Mutating a Minibinder Against an MSMEG_0570 Family Protein

The surface covered by this binder combines helices, loops and a little strand on the MSMEG_0570 family nitrogen starvation response protein from Gammaproteobacteria. All structures and binding effects described here are computed, not measured.

The target sequence is: MPEVRFRVRWPDHQQTLCYSPSSTIKDALRLNHPYGVSEFVQRCTAALEHASARVAQKYGMGCGQALAQITVIQSRARPFMDDPDARITVEHFED

The starting minibinder, 86 residues long, is: HLRLTRRQFERVLDYMARRLNLSPAQRRDYERMVREAERKVFSEDDDEIRIRIFGNYFYLFVKENGLGAEVAQEFFEYLDRVVRHD

Structure prediction before any mutation:
Amino acid sequence: MPEVRFRVRWPDHQQTLCYSPSSTIKDALRLNHPYGVSEFVQRCTAALEHASARVAQKYGMGCGQALAQITVIQSRARPFMDDPDARITVEHFED
Amino acid sequence: HLRLTRRQFERVLDYMARRLNLSPAQRRDYERMVREAERKVFSEDDDEIRIRIFGNYFYLFVKENGLGAEVAQEFFEYLDRVVRHD
Repeated sequence: MPEVRFRVRWPDHQQTLCYSPSSTIKDALRLNHPYGVSEFVQRCTAALEHASARVAQKYGMGCGQALAQITVIQSRARPFMDDPDARITVEHFED
Repeated sequence: HLRLTRRQFERVLDYMARRLNLSPAQRRDYERMVREAERKVFSEDDDEIRIRIFGNYFYLFVKENGLGAEVAQEFFEYLDRVVRHD
């Protein structure tokens, strides 16, 4: 499974480039869809944990970059968690 | 084409060591991680596998020393720039 990067637009209009070790994250995230903050974080966490588990079958340990990405996403989302109108969008997948 | 040679491995680790301002205890842990990572990474011939193993060793060091996920992210960004060809 090839790794993929995805561009995320945050409620403050900044864009970040995020990483997944597996393209299966495309099944979890709709392009150009405005997610609520909690839903976005839940979808990313589940997908990146799944991707890390697939890598772990090969090496006996998880994918550190995926785990770091989860933590960064959670941290970046924290200021917006209490705003019911905040939306996060995936604008592009980069294979 | 991705590539991780011993010189690139050392370059990334030297860069991070300068940025992290490690305590003496953290420096000892860092040097232990470096020795273990070098052994495991260069027992592999596949560069994608080398890069994955290297990343996992560094991430574990960051986590165990409480340095924050942003430190790991900086490492992965720099590693990516070093191992890619233009």

Each mutant is made from and compared with the best design so far, called the reference. All mutations are in the binder.

Q: Is the A69V mutant predicted to hold onto the target as well as before?

A: Yes, about as well. On binder helix 4, alanine touches target T71, and the larger valine also reaches A68 and V72. Meanwhile, binder Q73 loses its hydrogen bond to target Q69. The extra packing brings no net benefit, so alanine stays.

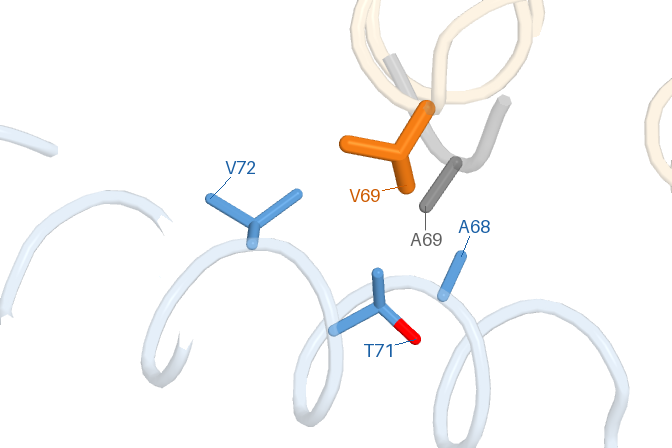
A69V beside target A68, T71 and V72, with the old side chain gray, the new one orange and target residues blue. These views use one predicted model apiece and draw its polar contacts as dashes; the text goes by what most predictions agree on, which may be fewer bonds.

Q: What is the expected affinity change for R52K with N56S?

A: A large decrease. On helix 3, arginine hydrogen-bonds to target Y19 and lies against V55 and C63, whereas lysine keeps only V55. Serine preserves asparagine's hydrogen bonds to the backbone of target G62 and G64, but binder Q73 loses its bond to target Q69. Either shortened side chain could be responsible.

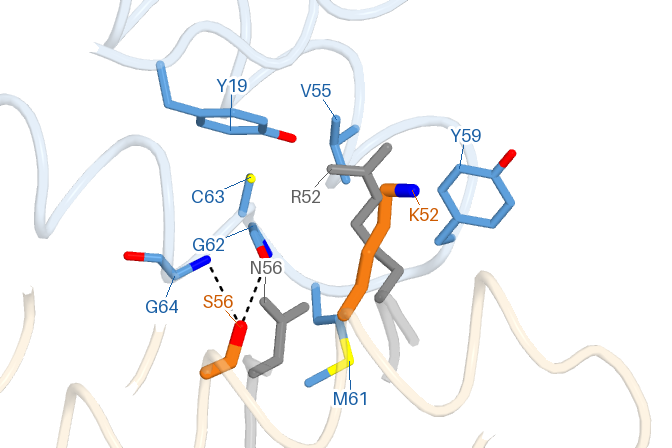
R52K and N56S near target Y19, V55, G62, C63 and G64.

Q: Does D80V affect predicted binding?

A: It seems to: modelled binding weakens sharply. Aspartate on helix 4 forms a salt bridge with target R5, and with valine the binder has no reliable placement. Valine cannot pair with a positive charge, which suggests that this bridge is an important anchor.

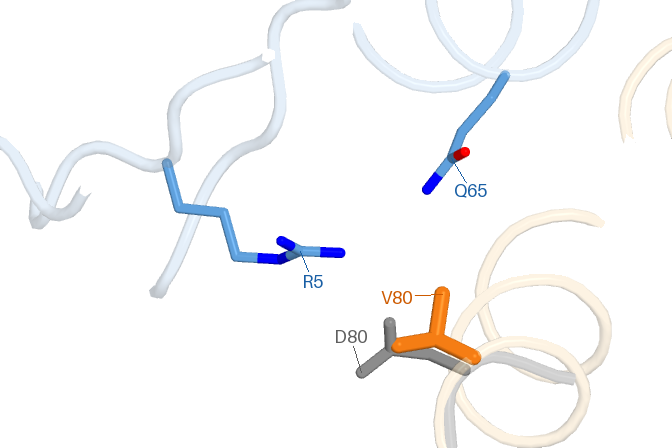
D80V near target R5 and Q65.

Q: What is the predicted binding consequence of I49A with Y59K?

A: Decline, and a steep one. On reference helix 3, I49 rests against target Y59, while the binder's own Y59 covers target G64, L67 and A68. The mutant finds no convincing fit, plausibly because it trims one nonpolar contact and puts a charge in another.

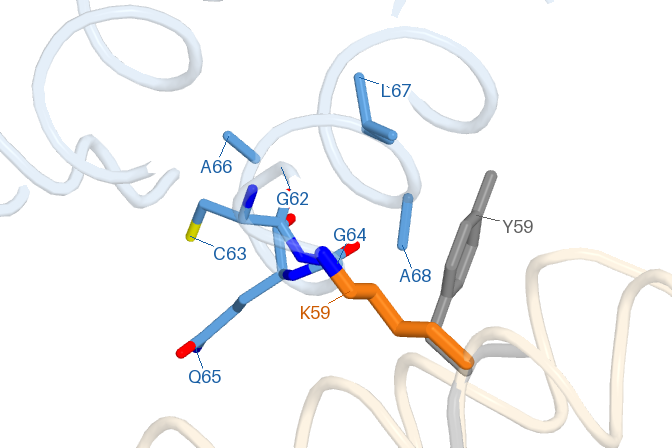
Y59K overlaid on the reference pose, near target G64, L67 and A68.

Q: Is the A72K mutant expected to grip the target as well as the reference does?

A: No, far less well. This helix 4 alanine only grazes target A68, yet lysine leaves the binding arrangement uncertain. A long, charged side chain probably suits this largely nonpolar stretch of target helix poorly.

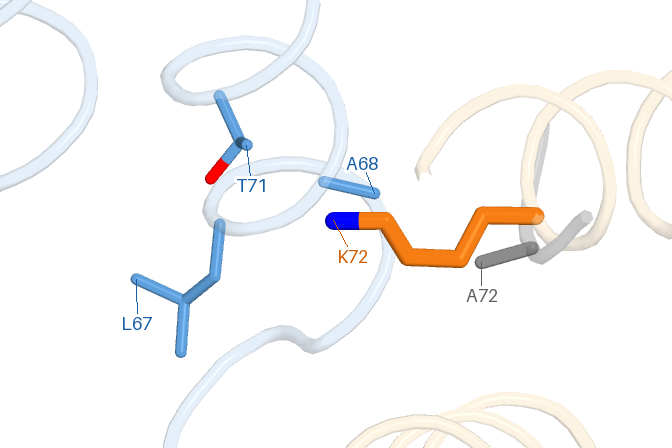
A72K overlaid on the reference pose, near target L67, A68 and T71.

Q: What affinity change is expected from R52Y with Q73F?

A: A large decrease. Tyrosine meets target Y59 and C63 but lacks arginine's contact with V55 and hydrogen bond to Y19. On helix 4, phenylalanine touches target Q69 and V72 but cannot keep glutamine's hydrogen bond to Q69. The rigid rings may fit less well than the flexible chains they replace.

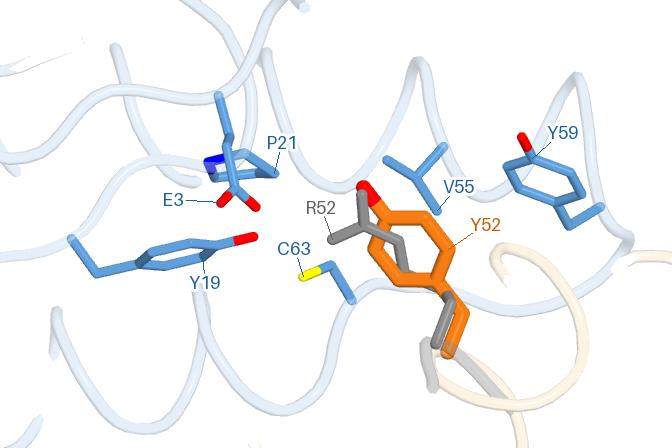
R52Y among target Y19, V55, Y59 and C63.

Q: Does R52M alter modelled binding?

A: It doesn't appear to. Methionine trades arginine's contacts with target Y19 and C63 for Y59 and M61, keeping V55. The bond from binder Q73 to target Q69 also disappears. Flexible nonpolar packing apparently can stand in for arginine's charge and hydrogen bond. The reference keeps R52.

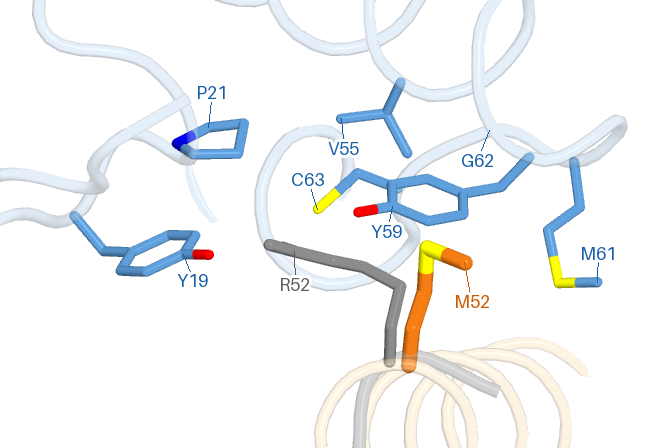
R52M among target Y19, V55, Y59, M61 and C63.

Q: Which word describes the computed effect of I53A on binding?

A: Improvement. Isoleucine on helix 3 has no consistent target contact, whereas alanine settles against target M61, and binder E48 gains packing against target Y59. Removing bulk may let the helix sit more snugly. This mutant becomes the reference.

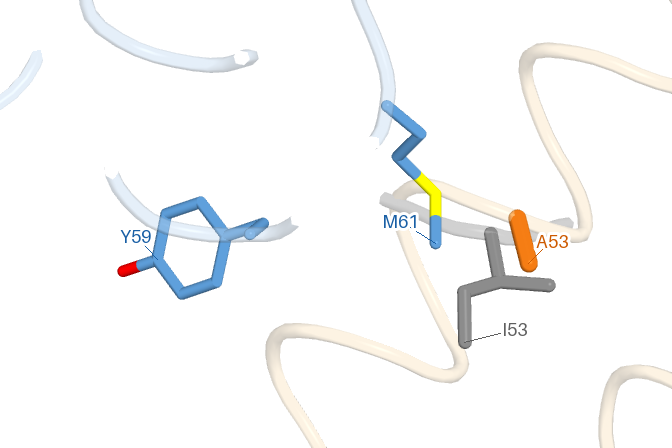
I53A beside target Y59 and M61.

Q: With Y59L and A69Q, is the binder predicted to hold on as well as before?

A: No, it holds on much less well. Tyrosine covers target G64, L67 and A68 and alanine touches T71, but the mutant yields no dependable complex. Leucine lacks the broad ring and glutamine adds polar bulk, so either could spoil the fit.

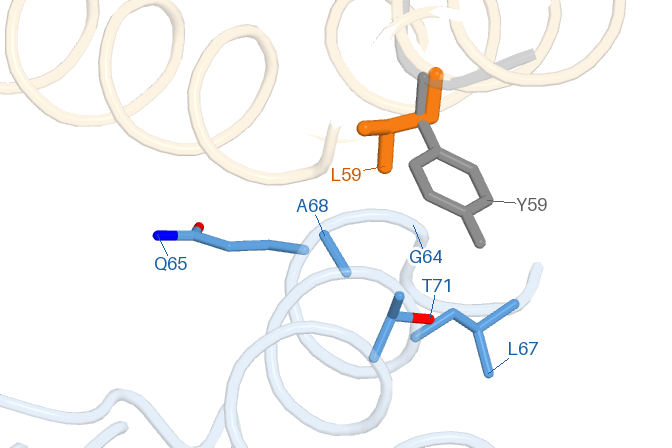
Y59L overlaid on the reference pose, near target G64, L67 and A68.

Q: What is the expected affinity change for G68S with A72Y?

A: An increase. Where alanine merely brushes target A68, tyrosine lies across A68 and T71. Binder A69 gains contact with target V72, and binder F76 with target A68, although binder E48 and R52 lose contacts with target Y59. Binder loop position 68 makes no steady contact before or after, so tyrosine is the likelier contributor, though it is not tested alone. Both mutations join I53A in the reference.

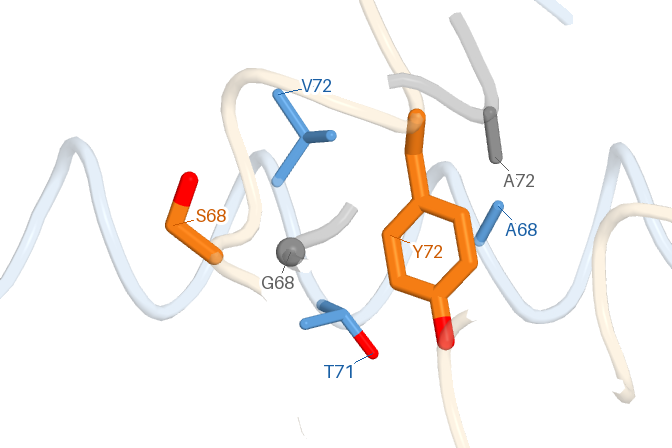
A72Y and G68S with target A68, T71 and V72.

Q: Does A69R affect how the binder is predicted to bind?

A: It seems to: predicted binding weakens greatly. Alanine now sits against target V72, and arginine leaves the binder without a credible position. Since valine is tolerated in the starting design, this spot probably has room for a small nonpolar group but not a long, charged one.

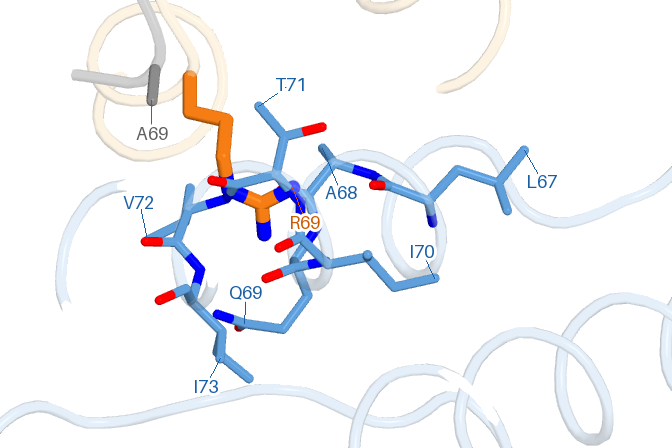
A69R overlaid on the reference pose, near target A68, T71 and V72.

Q: What do I49K and F76N together do to computed binding?

A: Decline, by a wide margin. In the reference, I49 only skims target M61, while F76 on helix 4 presses against target Q65 and A68. The mutant cannot be placed with confidence. Losing the ring is a plausible cause, but the new lysine may also matter.

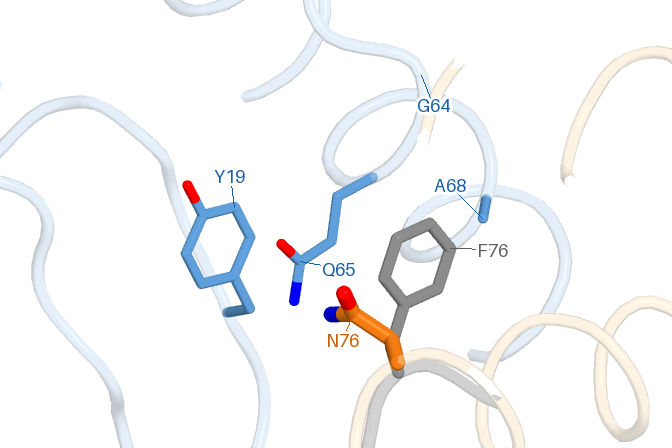
F76N overlaid on the reference pose, near target Q65 and A68.

Q: Is the mutant carrying I49Q and A69Y expected to hold the target as well as the reference does?

A: No, far less well. Isoleucine's light touch on target M61 and alanine's contact with V72 give way to an uncertain arrangement. Crowding by tyrosine would agree with the A69R result, though glutamine's share is unknown.

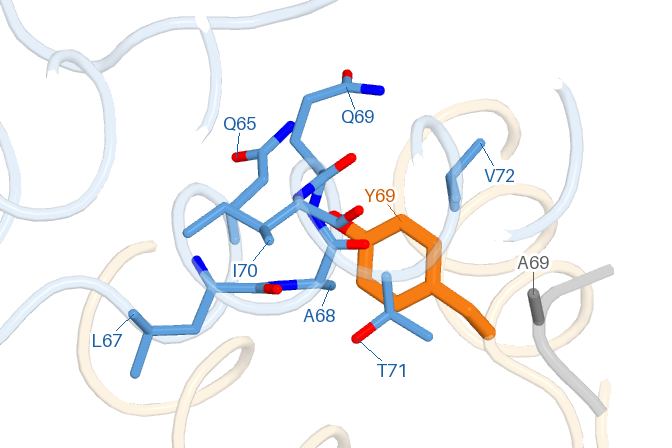
A69Y overlaid on the reference pose, near target A68, T71 and V72.

Q: How is affinity expected to change with N56E and D80E?

A: It falls steeply, and no trustworthy complex emerges. Asparagine bonds to the backbone of target G62 and G64, and aspartate pairs with R5. Glutamate lacks asparagine's hydrogen-bond donor at binder position 56, and at 80 it keeps the charge but adds length. Either change could upset a precise polar contact.

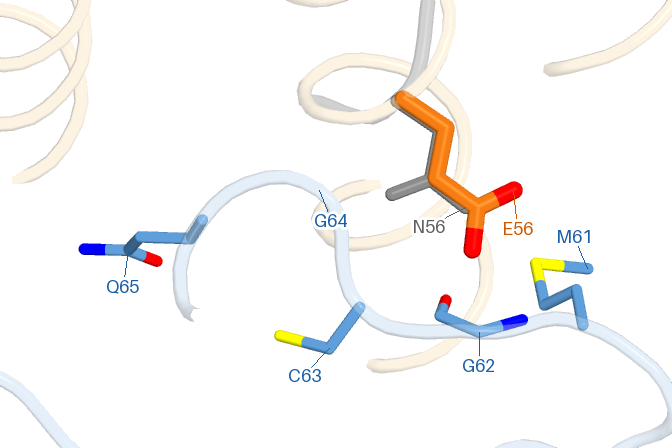
N56E overlaid on the reference pose, near target G62, C63 and G64.

Q: Do E44R and Q73E together affect modelled binding?

A: They seem to: modelled binding improves. Glutamine at 73 hardly reaches target V72, whereas glutamate rests against it and forms a salt bridge with target R76. Binder loop position 44 goes from no steady contact to a glancing one with target M61. The new charge pair is the likelier explanation, although neither mutation is isolated. Both enter the reference.

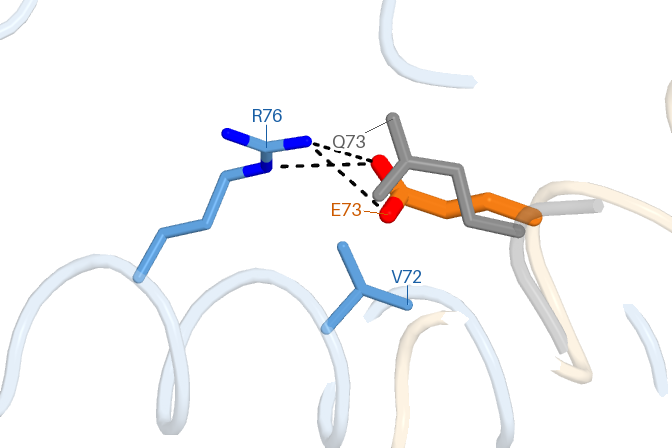
Q73E beside target V72 and R76.

Q: What verdict sums up the predicted binding effect of Y72E with E73Q?

A: Decline, and it is large. Tyrosine spans target A68, T71 and V72, and glutamate pairs with R76. With ring and bridging charge both removed, the binder has no well-defined placement. As with A72K, a charge at binder position 72 may be unwelcome.

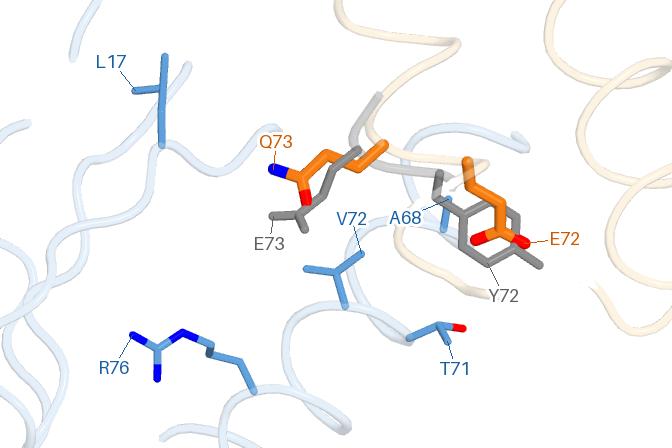
Y72E and E73Q near target A68, T71, V72 and R76.

Q: With E48W and Y59M, is the binder's predicted hold as good as before?

A: No, it is much weaker. On helix 3, tryptophan turns a faint contact with target Y59 into packing against V55 and Y59. Methionine, however, only grazes target G64 and A68, where tyrosine covers both and L67. Binder R52 gains polar links to target E3, Y19 and Q65 but leaves V55, and binder F76 loses target A68. The gains apparently cannot offset the lost packing, though either mutation may contribute.

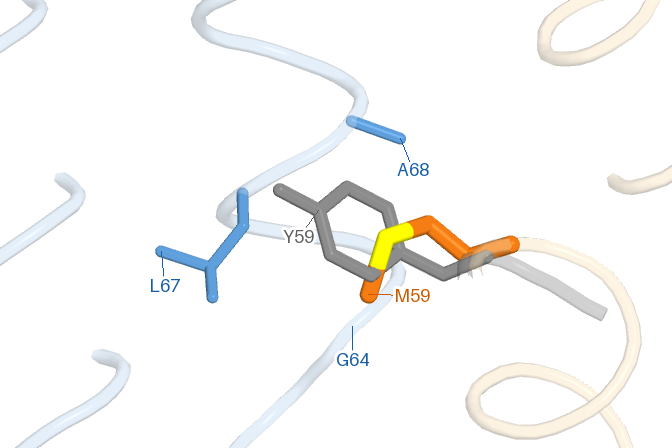
Y59M beside target G64, L67 and A68.

The best design overall carries E44R, I53A, G68S, A72Y and Q73E, and is predicted to bind far better than the start.

Its sequence is: HLRLTRRQFERVLDYMARRLNLSPAQRRDYERMVREAERKVFSRDDDEIRIRAFGNYFYLFVKENGLSAEVYEEFFEYLDRVVRHD

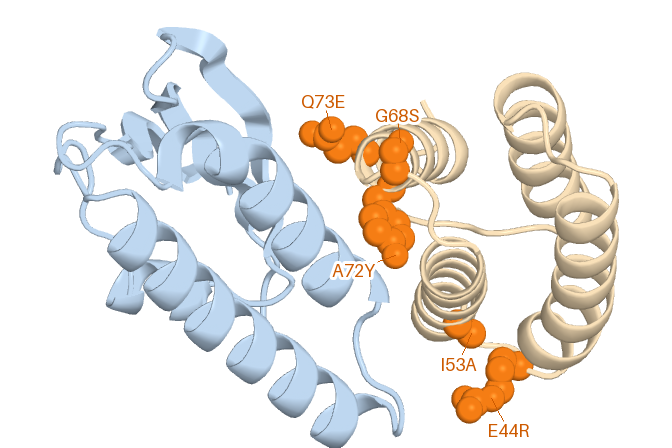
The final complex, with the target pale blue, the binder pale orange and side chains that differ from the start as orange spheres.

Against this target, the predictions favor aromatic residues at binder positions 59, 72 and 76, covering the target helix from G64 to V72. Every replacement of binder Y59 or F76 fares badly, though always alongside a second mutation. Small nonpolar residues suit binder positions 53, against target M61, and 69, against target T71 and V72. Position 52 accepts arginine or methionine lying along target V55.

Around this packing, the predictions favor binder N56 bonding to the backbone of target G62 and G64, and the binder acids D80 and E73 pairing with target R5 and R76, respectively. They argue against removing the acid at binder position 80, placing a charge at 72, putting long or bulky side chains at 69, or giving up the aromatic rings.